# A minibinder against a carboxypeptidase regulatory-like domain-containing protein

A phenylalanine on a short helix, next to a proline-rich loop, is the most distinctive residue of the site examined here. The target is a carboxypeptidase regulatory-like domain-containing protein from Lacipirellula parvula, possibly one domain of it, and the binder has 84 residues. All structures and binding outcomes below are predicted by computation, and none is measured.

Target sequence: MKNLICKAPARRRTATWLIASGMLLGCGDGHPPLAPVSGVVTFGGKPVETGTIAFHQPGGRSAAGALGPGGAYKLTTFEAGDGALLGTHKVVIDAVRVSGGPPPAKSFADEIKQSQMPQTSAGPTVQRLVPENYASQTSTPLEAEVKSEDNVINFHLKK

Starting binder: QNEYYYYFSRRELRRYYRRELYDEFGPERVFKSSELMDLFMDYLEEEYGNEDGEIVLSEDEIEELFELLIRVFKNRERYYFYLQ

Predicted structure:
């Protein structure tokens, strides 16, 4: 894992080299073939407009995307919208609503300030928007095959 | 002092840090953080940007800013991301 070596401190020279190599790898393509994947997610006939979807396969890098308006998603593995590795994946969908925390910060500077504040009261409330069995690789019933083409894969969650 | 500065576009640096987060936390947690990444990139442009729209960082700053990103990411998970 080249990124883990980037964290090891054979110090500034190694970090400098790995950063430059990482930028070059961002332009180069040394991974197995990918195919675009998009689609929509519904639960009980309604779009799931917040949360994440992830495609996992043994021995391969996972792909993931955010759920947006209309329940739409598009997967990313290495670069935005590049899709997922070919083959069969287990699909995980996790959508929750969090309430009772501080208001969302409007800037990263405010996020820094919030990260430094002591927590003095009860934590936030978490509501699951879809059944939790979809949120774990071990319990999800969802699978999908990614073919060497543009893939549109929809998920209609139940229960 | 052996101080080199690296010039990044917003897109290059966002991709670099997103990949580092992916390796640290996995894809599901990273995608829950996409708004935080946008805020982080705005902060980097404001604090380290030059007139040409490049973000200019030393080796030490690259590492220190990633440690800062990790701290903020973990704290934000308490309030805005679900935990597994």
């Amino acid at each position: 894992m080249k990124n883990l070596i980037c964290k090891a401190p054979a110090r500034r020279r190694t970090a400098t080299w790995l950063i430059a190599s990482g930028m070059l790898l961002g332009c180069g393509d040394g991974h197995p073939p990918l195919a675009p994947v998009s689609g929509v997610v519904t639960f009980g006939g309604k779009p799931v407009e917040t949360g994440t979807i992830a495609f996992h396969q043994p021995g391969g890098r996972s792909a993931a995307g955010a759920l947006g308006p209309g329940g739409a998603y598009k997967l990313t593995t290495f670069e935005a919208g590049d899709g997922a590795l070919l083959g069969t994946h287990k699909v995980v969908i996790d959508a929750v609503r969090v309430s009772g925390g501080p208001p969302p910060a409007k800037s990263f500077a405010d996020e820094i300030k919030q990260s430094q504040m002591p927590q003095t009261s009860a934590g936030p409330t978490v509501q699951r928007l879809v059944p939790e069995n979809y949120a774990s690789q071990t319990s999800t019933p969802l699978e999908a095959e990614v073919k060497s083409e543009d893939n549109v894969i929809n998920f209609h969650l139940k229960k | 002092q052996n101080e080199y500065y690296y010039y990044f576009s917003r897109r290059e640096l966002r991709r670099y840090y997103r990949r580092e987060l992916y390796d640290e936390f996995g894809p599901e947690r990273v995608f829950k953080s996409s708004e935080l990444m946008d805020l982080f990139m705005d902060y980097l442009e404001e604090e380290y940007g030059n007139e040409d729209g490049e973000i200019v960082l030393s080796e030490d700053e690259i590492e220190e800013l990633f440690e800062l990103l990790i701290r903020v990411f973990k704290n934000r998970e308490r309030y805005y991301f679900y935990l597994q």

In the starting model, the target's F108 lies against L36, L39, F40 and Y43 of binder helix 2 and L68, L69 and V72 of helix 3. Binder Y79 and Y80 rest on the proline-rich loop, and helix 1 reaches target R61. Each variant is made from, and compared with, the best design so far, called the reference. Mutations always refer to the binder.

Variant 1. Modeling suggests that, with E12Q and R19D, the binder gains affinity for the target. In helix 1, R19 only grazes target L25, R61 and F78, whereas D19 forms a salt bridge with R61. Replacing a like charge with an opposite one plausibly explains the gain, although E12Q is not tested separately; position 12 has no stable contact in either form. As the pose shifts, binder D23 gives up its own bridge to R61, and binder R18 hydrogen-bonds to the F78 backbone while coming close to the like-charged R61. Both mutations enter the reference.

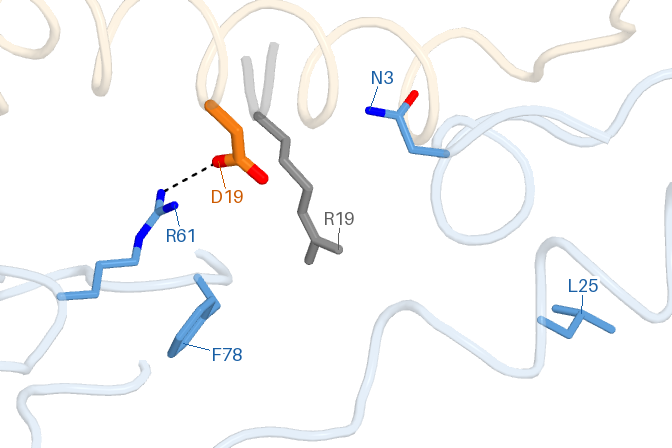
R19D near target L25, R61 and F78, with the old side chain in gray, the new one in orange and target residues in blue. These views use one predicted model apiece and draw its polar contacts as dashes; only those that persist from model to model count as bonds in the text.

Variant 2. Under Y80M and Q84V, predicted affinity goes down sharply. In the reference, Y80 in the C-terminal loop hydrogen-bonds to the backbone of target P103 and lies against P104, while Q84 has no lasting contact. Methionine cannot donate that side-chain hydrogen bond, which may matter in this particular pose. The variant yields no reliable complex, however, and neither mutation can be singled out. The reference is unchanged.

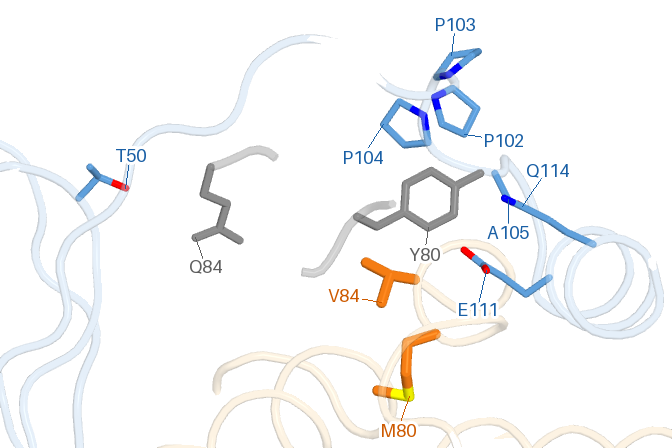
Y80M and Q84V, overlaid on the reference pose, with target P102, P103, P104 and A105.

Variant 3. The pair Q12E and F31P appears strongly detrimental to predicted binding, and the binder cannot be placed with confidence. Q12E restores a starting residue at a position with no stable contact. F31 sits in helix 2, against target A64 and T76. Proline lacks the amide hydrogen that a helix needs for its backbone bonding, so distortion of helix 2 is the likelier cause. Neither mutation is kept.

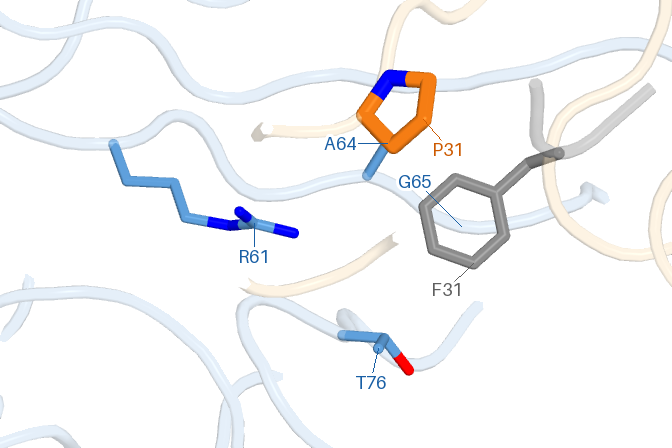
F31P, overlaid on the reference pose, with target R61, A64, G65 and T76.

Variant 4. With R15E, D52E and Y79F, the modeled binder loses affinity. R15 in helix 1 forms a salt bridge with target E79, whereas E15 carries the same charge as E79 and makes no persistent contact. The other changes look milder: position 52, in a loop, stays off the interface, and F79 rests on target P102 as the tyrosine does. The pose shifts, and the broken bridge is the most plausible cause of the loss. The variant is discarded.

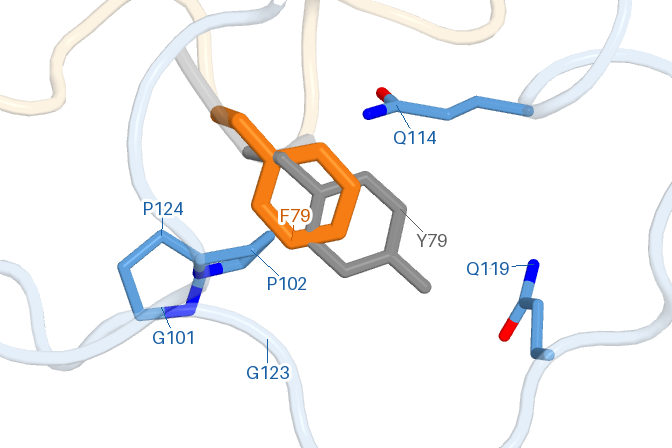
Y79F with target G101, P102 and P124.

Variant 5. Under L39Y and L83V, computed affinity falls steeply, and no dependable pose emerges. L39 in helix 2 fits against target K106, S107 and F108, while L83 in the terminal loop has no stable partner. A long, rigid tyrosine may not fit where leucine meets the start of the target helix, though a contribution from L83V cannot be excluded. The reference stands.

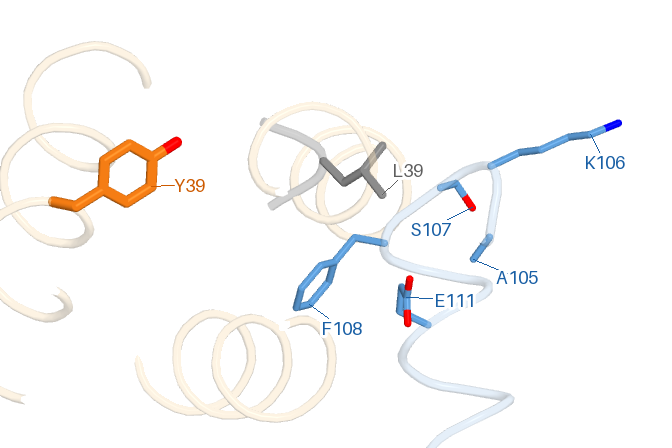
L39Y, overlaid on the reference pose, with target K106, S107 and F108.

Variant 6. R15K alone appears highly detrimental to binding in the prediction, which gives no trustworthy complex. Lysine keeps the positive charge with which R15 pairs with target E79, but lacks the reach and the flat, multiply hydrogen-bonding guanidinium group of arginine. Together with variant 4, this suggests that the position needs arginine itself, and that charge alone is insufficient. R15 is retained.

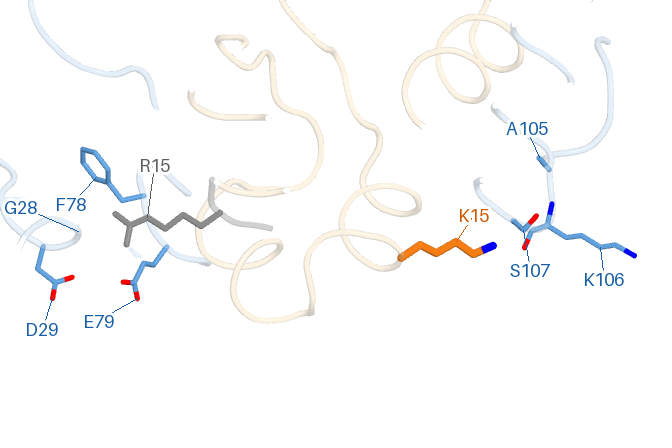
R15K, overlaid on the reference pose, with target F78 and E79.

Variant 7. Modeling suggests that, upon E20D, the binder loses much of its affinity and no longer has a well-defined pose. E20 has no lasting contact with the target, so the contacts do not explain this result. Aspartate is a poorer helix former than glutamate and might unsettle helix 1, but that is conjecture. The mutation is dropped.

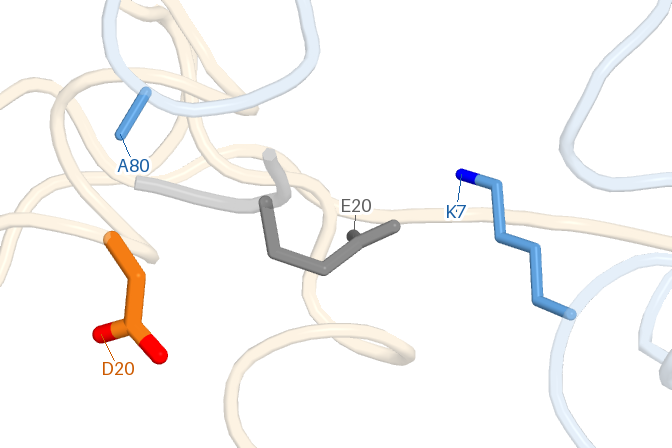
E20D, overlaid on the reference pose, with target K7 and A80.

Variant 8. Under Y6V, R11M and V72W, expected affinity drops sharply, again without a reliable pose. All three replace interface residues. Y6, in the binder's strand, touches target L4; R11 in helix 1 forms a salt bridge with E79; and V72 in helix 3 nestles against F108, E111 and I112. Methionine cannot keep the bridge, and tryptophan probably overfills a space suited to valine, but the effects cannot be separated. None is carried forward.

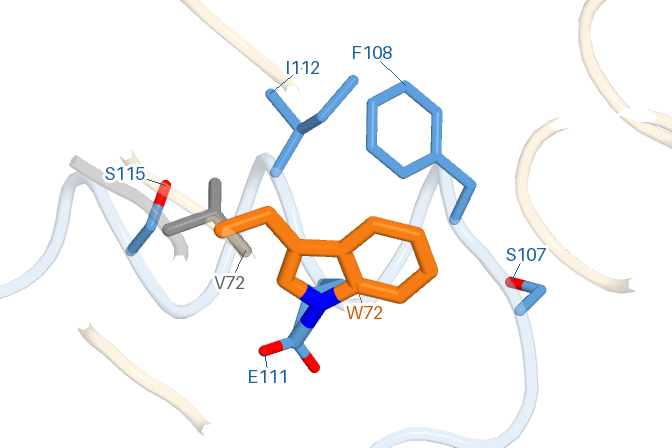
V72W with target F108, E111 and I112.

Variant 9. F31A appears beneficial to predicted binding. The phenylalanine contacts target A64 and T76, whereas the alanine lies against T52, A64 and G65. This strand surface is made of small residues, and a methyl group probably lets helix 2 settle closer while preserving the helix, as proline would not. In the shifted pose, binder R18 moves its backbone hydrogen bond from target F78 to T77, Y79 gains contact with G101, and Y82 leaves V126. This variant becomes the reference.

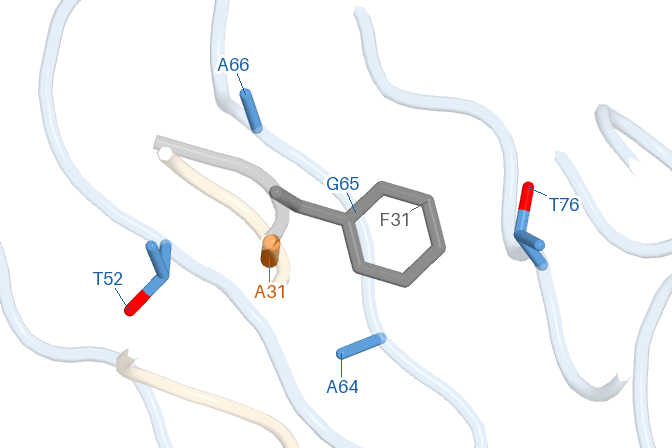
F31A with target T52, A64, G65 and T76.

Variant 10. With F8L, E35R and N75Y, the modeled binder gains affinity. Position 8 has no stable contact before or after. In helix 2, R35 donates a hydrogen bond to the backbone of target A105, where E35 has no partner. In helix 3, the broader Y75 covers both Q114 and S115, while asparagine reaches only S115. The pose also shifts: binder R76 bonds to the backbone of P102 and P103, Y80 meets V98, and L36 loses E111. Arginine suits exposed backbone carbonyls, but the credit belongs to the set, and all three mutations are adopted.

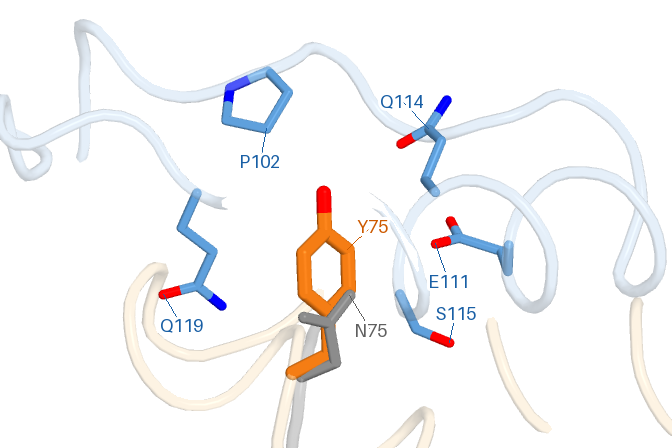
N75Y with target E111, Q114 and S115.

Variant 11. Under Y80F and Q84K, predicted affinity holds roughly steady. In the current reference, Y80 lies on target V96, V98 and V126, and Q84 brushes A66. Neither replacement keeps a stable contact, while the shifted pose gives binder R15 a salt bridge with target D29. Either the valine contacts contribute little or the new bridge offsets their loss. The reference is unchanged.

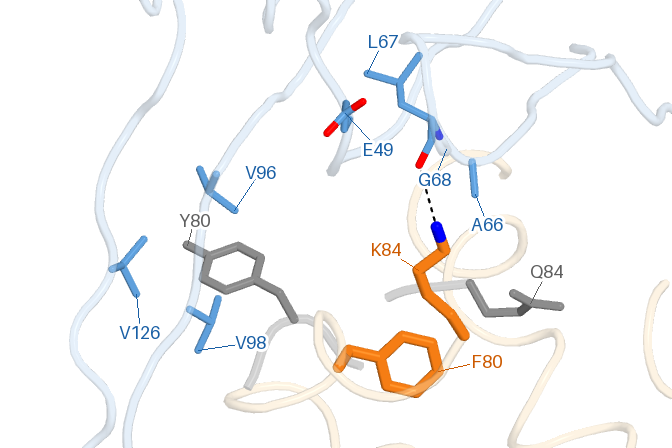
Y80F and Q84K with target A66, V96, V98 and V126.

Variant 12. The combination of L36A and L83T appears detrimental to binding in the model. L36 presses on target F108, which alanine scarcely reaches. T83 gains a contact with V126 and binder L39 gains one with K106, but in the shifted pose E28 leaves V92 and R76 loses its hydrogen bonds to P102 and P103. Thinner hydrophobic cover around F108 is a reasonable explanation, though not an isolated one. Both mutations are rejected.

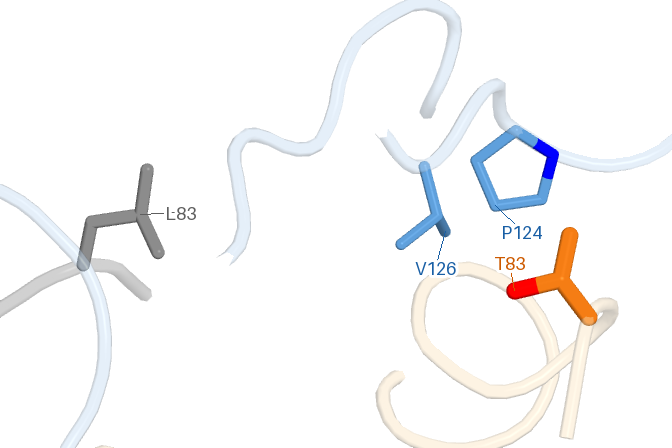
L83T with target P124 and V126, the reference binder overlaid on the variant's pose.

Variant 13. Modeling suggests that, with Q12E and Y43W, the binder roughly retains its affinity. Q12 only skims target I5 and L24, and E12 has no stable contact. In helix 2, W43 keeps the tyrosine's contacts with F108 and I112 but not with A109. The pose adjusts, with binder L36 regaining E111 and E28 leaving V92. Position 43 seems to have room for a larger ring without profiting from it, and the reference stays.

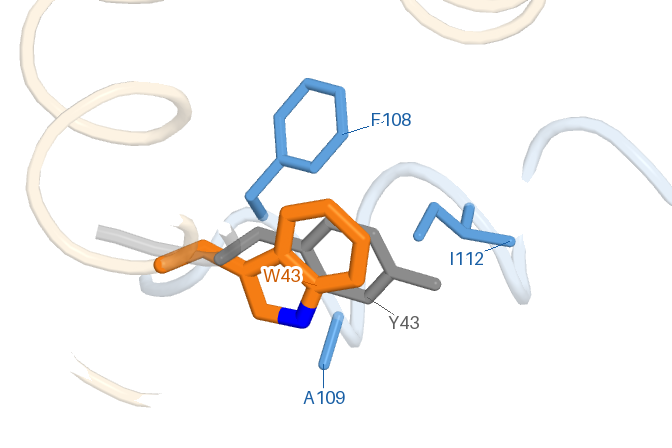
Y43W with target F108, A109 and I112.

Variant 14. Under R35V and Y75W, computed affinity goes down. Valine cannot make the hydrogen bond from R35 to the target's A105 backbone, whereas W75 still covers Q114 and S115. As the pose shifts, binder R76 loses its bonds to P102 and P103, Y80 trades V98 for P104, and Y82 meets V96. The loss of hydrogen bonds along the proline-rich loop probably matters most, although either mutation could drive the shift. Neither is kept.

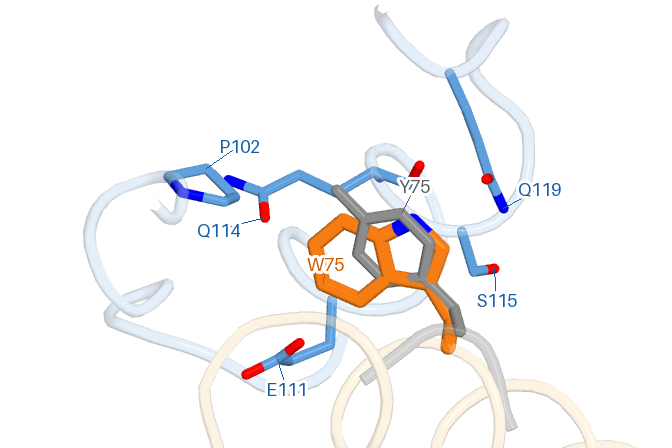
Y75W with target Q114 and S115.

Variant 15. Y6F and Y43F together appear inconsequential for predicted binding. F6 loses the tyrosine's contacts with target L4 and A10, and F43 keeps F108 but not A109 or I112. Binder Y80 also slips off V98. Neither hydroxyl seems essential, and with variant 13 this suggests that an aromatic ring against F108 is enough at position 43. The reference is retained.

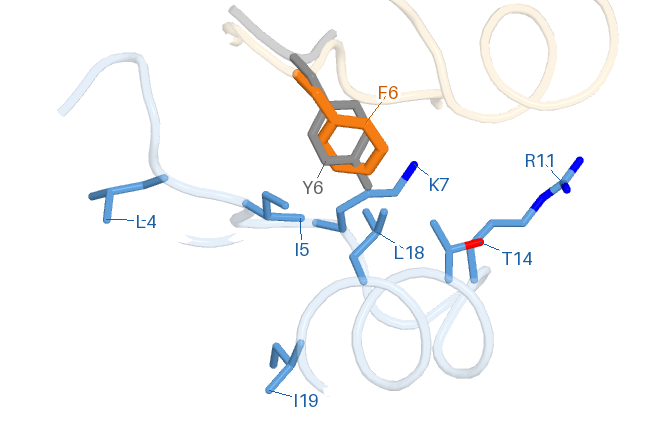
Y6F with target L4, I5 and K7.

Variant 16. With E20I, R71L and Y80M, the modeled binder keeps about the same affinity. Position 20 remains off the interface, position 71 in helix 3 still only grazes target S115 and Q116, and M80 loses the tyrosine's contacts with V96, V98 and V126. In the shifted pose, binder Y16 gains M23 and R35 gains P104, while E28 leaves V92 and L68 leaves F108. The loss in variant 2 may therefore reflect the earlier pose or Q84V, and that in variant 7 does not imply a general need for glutamate at position 20. The variant is not adopted.

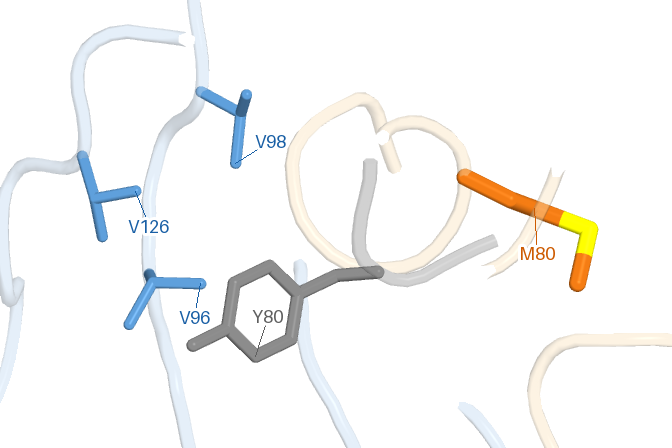
Y80M with target V96, V98 and V126.

Variant 17. Under K32R and S34E, predicted affinity goes up. In helix 2, K32 touches target T52 but has no salt bridge in the reference. R32 keeps that contact and pairs with D94, restoring a bridge seen in the starting model. Position 34 has no stable contact in either form. The pose shifts, bringing binder Y6 onto I5, L36 onto E111 and L39 onto K106, and taking E28 off V92. Arginine's longer reach is a plausible source of the gain, although S34E is not tested separately. Both mutations are kept.

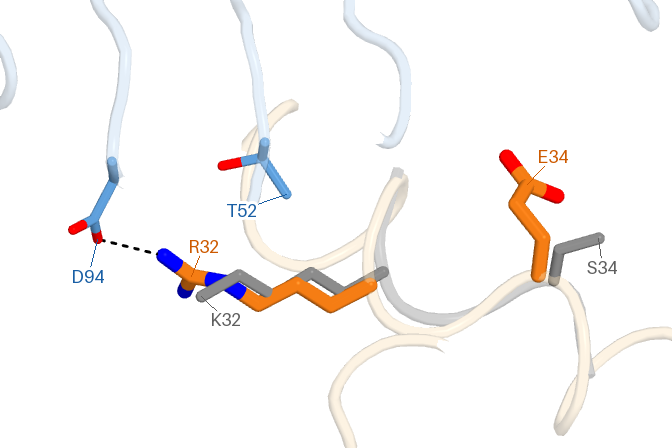
K32R and S34E with target T52 and D94.

Variant 17 is the best design overall. It carries F8L, E12Q, R19D, F31A, K32R, S34E, E35R and N75Y, has a confidently modeled interface, and is predicted to bind far better than the starting design.

Final binder: QNEYYYYLSRRQLRRYYRDELYDEFGPERVARSERLMDLFMDYLEEEYGNEDGEIVLSEDEIEELFELLIRVFKYRERYYFYLQ

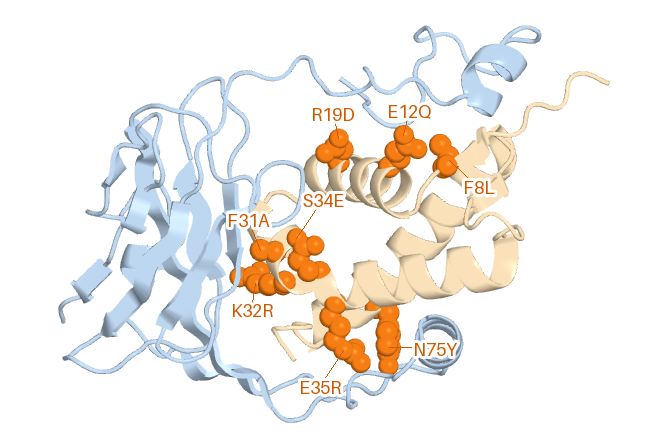
The final complex, with the target in pale blue, the binder in pale orange and side chains that differ from the start as orange spheres.

The predictions favor a close-fitting hydrophobic cradle for target F108 and I112, formed by binder L36, L39, F40, L68, L69 and V72, with any of the aromatic residues tried at position 43. Beside it, Y75 covers target Q114 and S115, and Y79 rests on the proline-rich loop. Alanine is favored at position 31, facing target A64 and G65.

Around this core, the models favor complementary polar groups: binder R11 and R15 for target E79, D19 for R61, R32 for D94, and E28 for H56. Arginines at positions 35 and 76 supply hydrogen bonds to the backbone of A105, P102 and P103, and R76 also pairs with E111. Position 80 appears tolerant in the later pose.

The predictions argue against lysine at position 15 and aspartate at position 20. With less certainty, because these mutations come in combination, they also disfavor an acid at 15, proline at 31, valine at 35, alanine at 36, and large aromatic side chains at 39 or 72.